# Mutating a minibinder against Mortality factor 4-like protein 1

The target was Mortality factor 4-like protein 1.

Target sequence: MNRVDVKVKIHEELKPWLVDDWDLITRQKQLFYLPAKKNVDSILEDNANYKNSQGNIDNKEFAINEVVAGIKEYFNVMLGTQLLYKFERQQYAEILADHPDVPRSQVYGAPHLLRLFVRIGAMLAYTPLDEKSLALLLNYLHDFLKYLAKNSAIQRL

Starting binder sequence: SDSALEELIKLLAENSDDPKKQVIALLLLLIRIFAKFVKAGKITEKEFKKIMKKIFKSFFDFFKSSGDDSEIKLIYELYQYVFENN

Backbone model:
Amino acid sequence: MNRVDVKVKIHEELKPWLVDDWDLITRQKQLFYLPAKKNVDSILEDNANYKNSQGNIDNKEFAINEVVAGIKEYFNVMLGTQLLYKFERQQYAEILADHPDVPRSQVYGAPHLLRLFVRIGAMLAYTPLDEKSLALLLNYLHDFLKYLAKNSAIQRL
Amino acid sequence: SDSALEELIKLLAENSDDPKKQVIALLLLLIRIFAKFVKAGKITEKEFKKIMKKIFKSFFDFFKSSGDDSEIKLIYELYQYVFENN
Repeated sequence: MNRVDVKVKIHEELKPWLVDDWDLITRQKQLFYLPAKKNVDSILEDNANYKNSQGNIDNKEFAINEVVAGIKEYFNVMLGTQLLYKFERQQYAEILADHPDVPRSQVYGAPHLLRLFVRIGAMLAYTPLDEKSLALLLNYLHDFLKYLAKNSAIQRL
Repeated sequence: SDSALEELIKLLAENSDDPKKQVIALLLLLIRIFAKFVKAGKITEKEFKKIMKKIFKSFFDFFKSSGDDSEIKLIYELYQYVFENN
């Protein structure tokens, strides 16, 4: 029950964007230009700065920075095998050849980071979290997703 | 001990298709998120340790079924690090 609820809530939040993303890549065969103008590293840095500047008395700057570092690490191990459509894989191979030492989070941007959060929702179905822990985690993810969705819409246009 | 987390971060930095690295990176992310909840006063350290025991058990069982002893050792060392420092 809790695992299905988490997956449904994350997917529902992203659904309008996922439909557009799917349509552009798979039906219209339109790839993103890479390197992204605003890459994942910059997005995460801006998010950390935003969170730190809100005056959130419940959060410590070190803890916020540690979480965004974790998101960056997870993105980098997930991108090549979990976050790409088939039509994007040739482009990915070219990126590896042209930028072999550059982390993927410095090449890809918000669209692919949003796909990571879909995968997080799916993976959470396999974690043994009680209702309180799932609610806390879901609230964190929803807050971050709202931030990303606003930035993804801006960067796309 | 200082090196299990650093070893896991180094392992994750290597370009790899290994799905076990994806599971390790998820584990590290979850640890960091719940640690942030402790710092924010949303959960206690006691609650954090209870949550972490469940999460580590699930991940440890996953790696046992995969049969790779080197990753099991790193997960165990990370478990010890979390409970020694939190």

Nothing here was measured in an experiment, and both the structures and the effects on binding are computed predictions.

1. The first variant combined N15I, in a binder loop, with Q22N, in helix 2, and was a far poorer predicted binder than the starting design. Q22 had rested against target V77 and M78, hydrogen bonding to the V77 backbone and to T81, while binder N15 had no stable contact. Asparagine keeps the amide but is one carbon shorter, so it may not have reached those partners. The variant could not be placed reliably on the target, and the starting design remained the current lead.

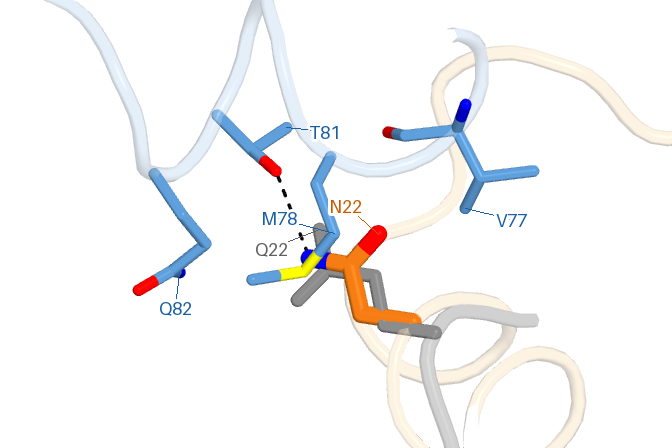
Q22N beside target V77, M78, T81 and Q82, with the old side chain in gray, the new one in orange and target residues in blue. Here and below, any dashes link polar atoms that lie close in one sampled model; the description keeps to bonds found in a majority of the models.

2. Q22T with S66Q, in helix 3, made the design far less likely to bind, by the model. Again the binding arrangement was uncertain. Binder S66 had made no lasting contact, which puts more suspicion on position 22. Threonine can form hydrogen bonds, but its short, branched side chain probably could not bridge target V77 and T81 as glutamine had.

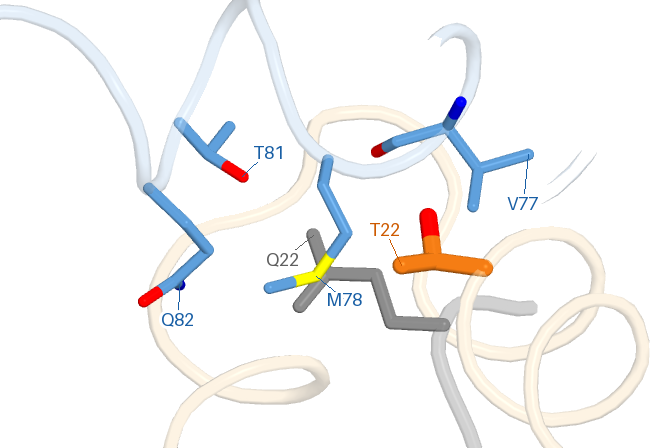
Q22T near target V77, M78 and T81, with the variant overlaid on the earlier design's pose.

3. Two helix 2 mutations, Q22Y and A40I, gave a poorer predicted binder. Y22 kept contact with target V77 and M78, hydrogen bonded to T81 and reached Q82, but lost the bond to the V77 backbone. Binder I40 added a contact with target K60. Tyrosine's reach may explain why this variant suffered less than those with short replacements, although it reproduced only part of glutamine's bonding.

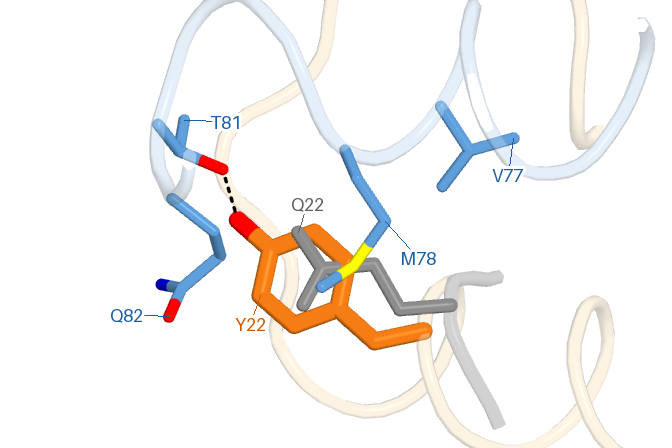
Q22Y with target V77, M78, T81 and Q82.

4. With I9V in helix 1 and K21Y in helix 2, the design became a better predicted binder. The smaller V9 settled against target E73, which isoleucine had only grazed, while binder position 21 merely brushed target V77 before and after. Elsewhere, binder D17 gained a hydrogen bond to target Y92 and a salt bridge to R104, and binder L12 eased away from target V77. The benefit may have come indirectly through those new polar links, but neither mutation was tested alone. Both were carried forward in the current lead.

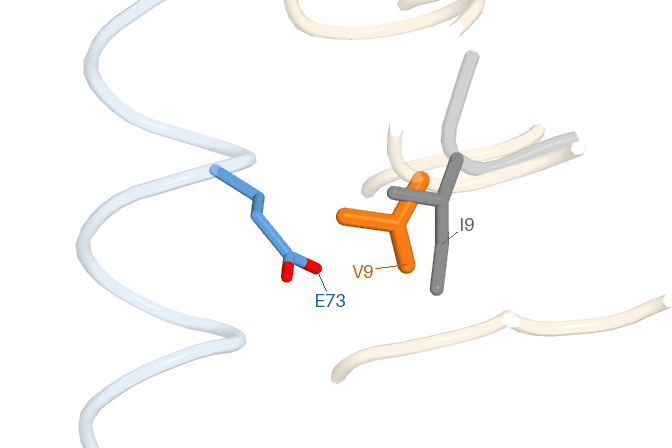
I9V next to target E73.

5. The neighboring helix 2 mutations L29V and L30I produced a far poorer predicted binder than the current lead. L29 had lain across target G70, I71 and Y74, and valine no longer reached I71. Binder I30 gained firmer contact with target L129 and L137, but the binder shifted. Its S16 bonded to target V77 and T81, while its V9 left target E73 and its D17 lost both polar links. Both new side chains branch close to the backbone, which may have suited this closely fitted helix less well than leucine did.

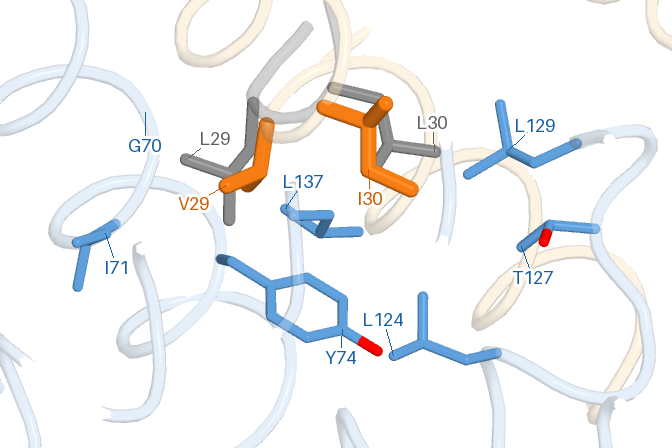
L29V and L30I among target G70, I71, Y74, L129 and L137.

6. By the model, F34M in helix 2 with I51V in helix 3 left the design less likely to bind. The F34 ring had covered target L129, S133 and L137, whereas methionine retained only S133. Binder V51 also met that serine, and binder D17 lost its salt bridge. Losing the aromatic cover over two target leucines is a plausible cause.

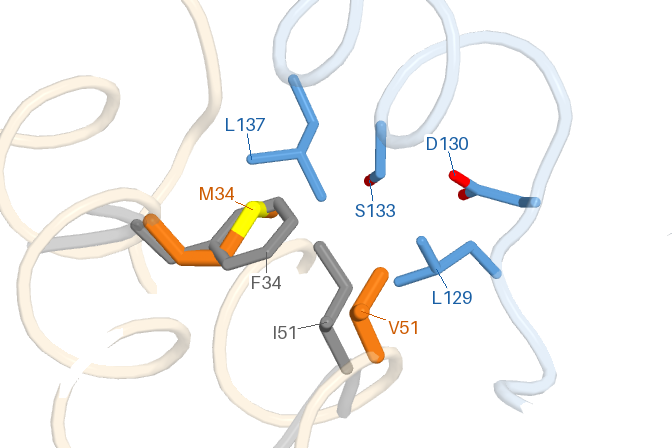
F34M and I51V beside target L129, D130, S133 and L137.

7. Changing helix 1 through V9G and L12H yielded a far poorer predicted binder. V9 had leaned on target E73, and binder L12 had lightly met target E73 and V77. Both replacements only skimmed target L96. Glycine tends to destabilize helices and histidine is more polar than leucine, so the pair may have disturbed how helix 1 folded or sat.

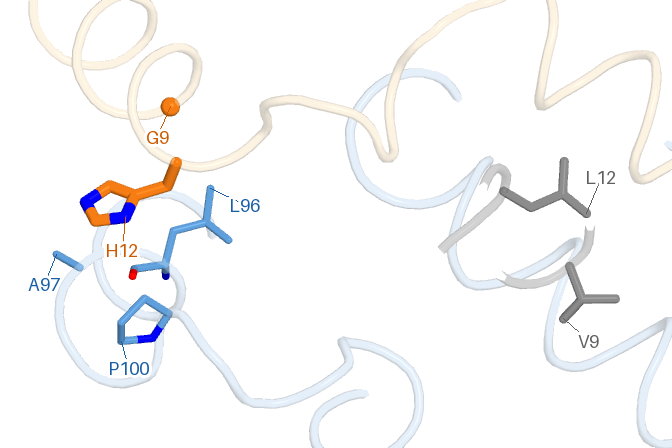
V9G and L12H near target L96, A97 and P100, with the previous binder overlaid on the new pose.

8. A35K and K39V, both in helix 2, made the design more likely to bind, by the model. Position 35 had no persistent target contact in either form. K39 had touched target K60 and A63, and valine kept only A63, so the contacts do not explain the gain. One possibility is that removing a positive charge beside target K60 relieved repulsion. This variant became the current lead, retaining I9V and K21Y.

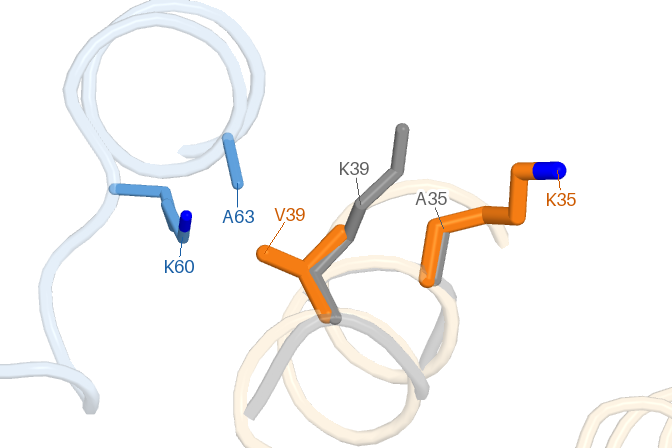
A35K and K39V, shown with target K60 and A63.

9. The variant carrying A13L in helix 1 and R32K in helix 2 was a far poorer predicted binder. Lysine preserved arginine's salt bridges to target E66 and E73 but lost its contact with V67. Binder L13 reached target N76, and other contacts appeared, while binder D17 lost its links to target Y92 and R104. Charge alone may be insufficient at position 32, or the bulkier residue at position 13 may have disturbed the nearby loop.

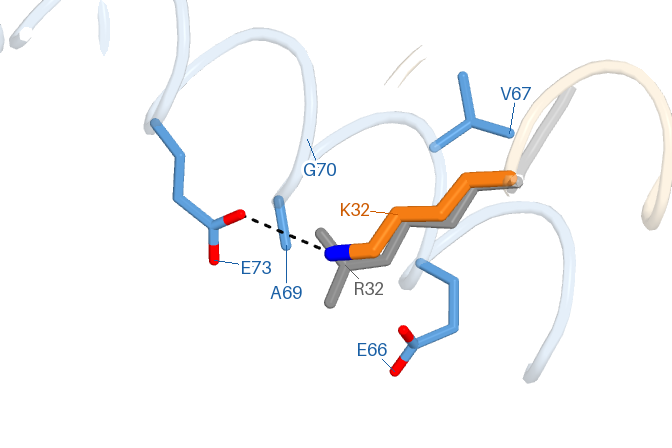
R32K facing target E66, V67 and E73.

10. Pairing F34S with I51T left the design far less likely to bind, by the model. Serine gave up the ring's contacts with target L129 and S133. Binder position 51 traded contact with target S133 for a hydrogen bond to D130, and binder D17 again lost its salt bridge. Together with variant 6, this suggests that the patch favors large hydrophobic side chains and tolerates small polar ones especially badly.

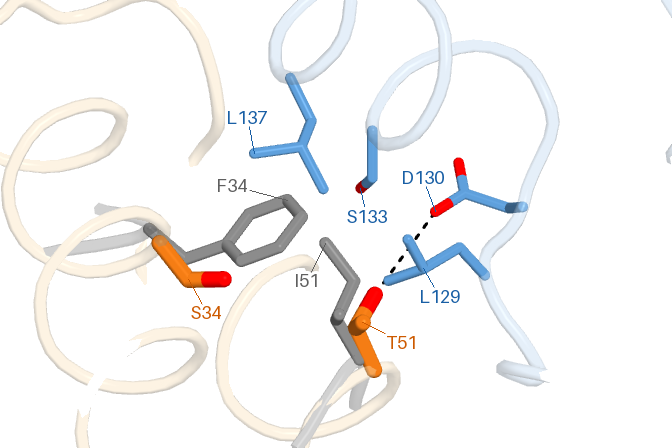
F34S and I51T with target L129, D130, S133 and L137.

11. L12T in helix 1 and I75V in helix 4 resulted in a poorer predicted binder. Position 12 stayed at the fringe, near target V77, and binder position 75 had no regular contact before or after. Binder D17 lost its bonds to target Y92 and R104. Both mutations removed hydrophobic bulk, so they may have acted through the binder's own packing.

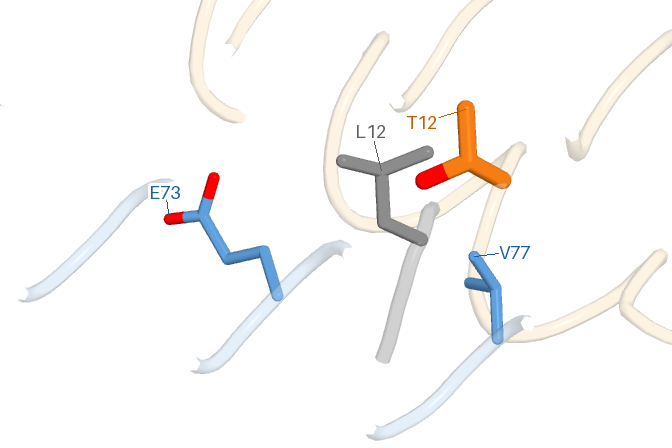
L12T near target E73 and V77.

12. Combining L12T with K36L, in helix 2, also gave a poorer predicted binder. L36 kept lysine's contacts with target A63 and V67 and added Y140, while binder T12 again only grazed target V77. The backbone of binder K42 lost its hydrogen bond to target K132. Since this variant and the previous one shared L12T, that mutation was the likelier liability.

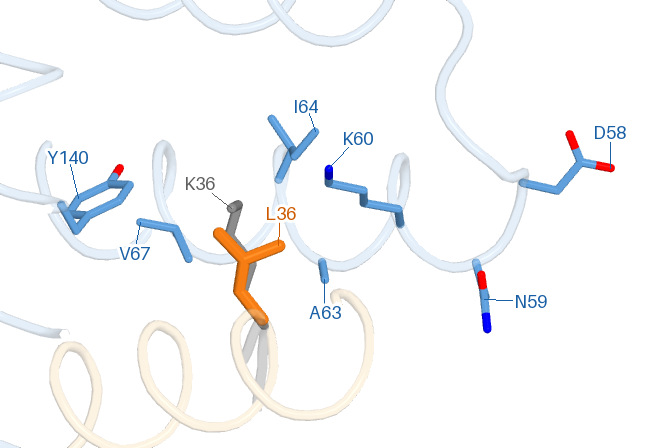
K36L beside target A63, I64, V67 and Y140.

13. When K36L was paired with S70E, in helix 4, the design was about as likely to bind as the current lead, by the model. L36 nestled among target A63, I64, V67 and Y140, and binder position 70 formed no consistent contact. Leucine therefore seemed tolerated without clear benefit, strengthening the case against L12T. Neither K36L nor S70E was kept.

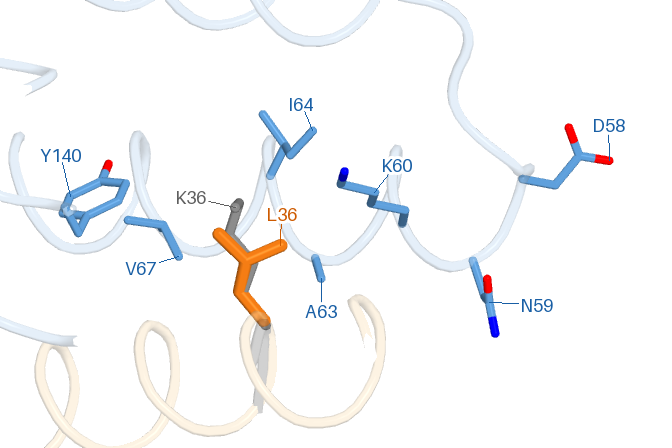
K36L among target K60, A63, I64, V67 and Y140.

14. K42V in a loop and E47R in helix 3 gave a roughly equivalent predicted binder. V42 stayed against target L136 but lacked the backbone hydrogen bond to K132. Reversing the charge at binder position 47 exchanged a salt bridge with target K132 for one with D130, plus a hydrogen bond to S133. This edge offers partners of both charges, which may have let gains offset losses. The current lead was unchanged.

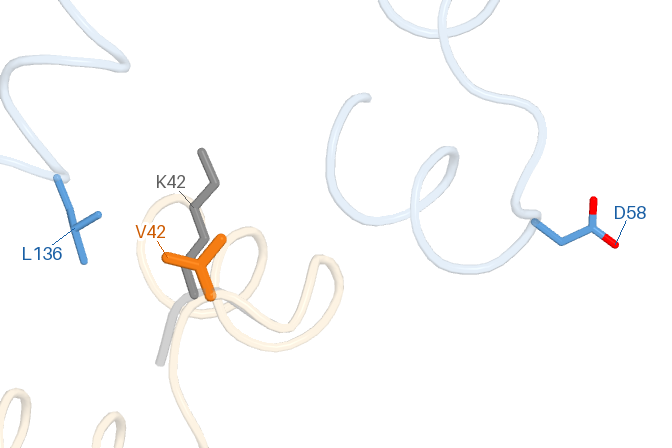
K42V with target D58 and L136.

15. Introducing I33Y in helix 2 and I55F in helix 3 made the design less likely to bind, by the model. Y33 kept target L137 and Y140 and hydrogen bonded to the L136 backbone, but lost V67. Binder F55 met target S133 instead of T127 and L129. The binder moved, gaining contacts around target V77 but losing the polar links of its D17 and the bond from its Q22 to the target backbone. The rings may have been too bulky for the original fit.

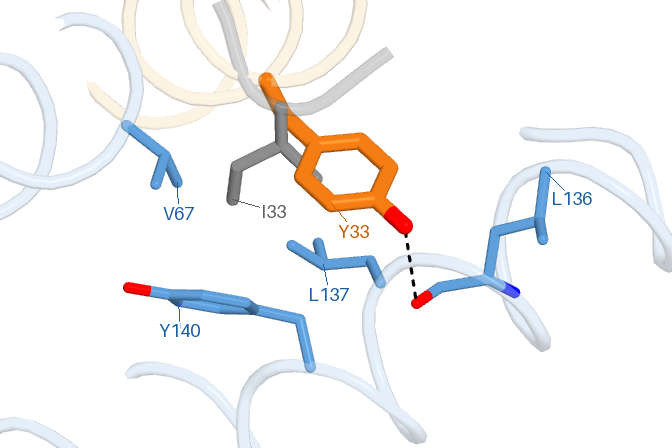
I33Y beside target V67, L136, L137 and Y140.

The best design overall was variant 8, which carried I9V, K21Y, A35K and K39V. It was a far better predicted binder than the start, with a confidently modelled interface.

Final binder sequence: SDSALEELVKLLAENSDDPKYQVIALLLLLIRIFKKFVVAGKITEKEFKKIMKKIFKSFFDFFKSSGDDSEIKLIYELYQYVFENN

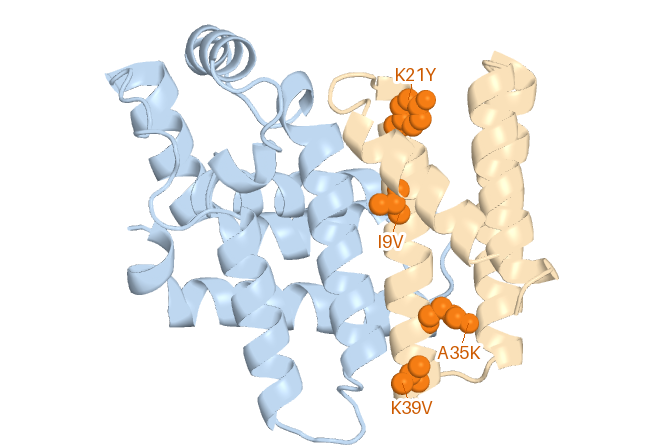
The final complex, with the target in pale blue, the binder in pale orange and side chains that differ from the start as orange spheres.

For this target, the predictions favored an interface carried by binder helix 2, with L26, L29, I33, F34 and F37 covering a hydrophobic surface that included target V67, I71, Y74, M123, L129, L137 and Y140. Fit appeared to matter, with leucine preferred at binder position 29, a compact aliphatic side chain at 33 and an aromatic ring at 34. Polar anchors surrounded this core: binder Q22 bridged target V77 and T81, binder R32 paired with target E66 and E73, and binder D17 reached target Y92 and R104.

The predictions also favored valine at binder positions 9 and 39, alongside Y21 and K35, and allowed some freedom at 36, 42 and 47. They argued against replacing Q22 or R32, shrinking L29 or F34, enlarging I33 and I55, or putting glycine at 9 and polar residues at 12. Because mutations came in pairs, these single-position preferences remain inferences.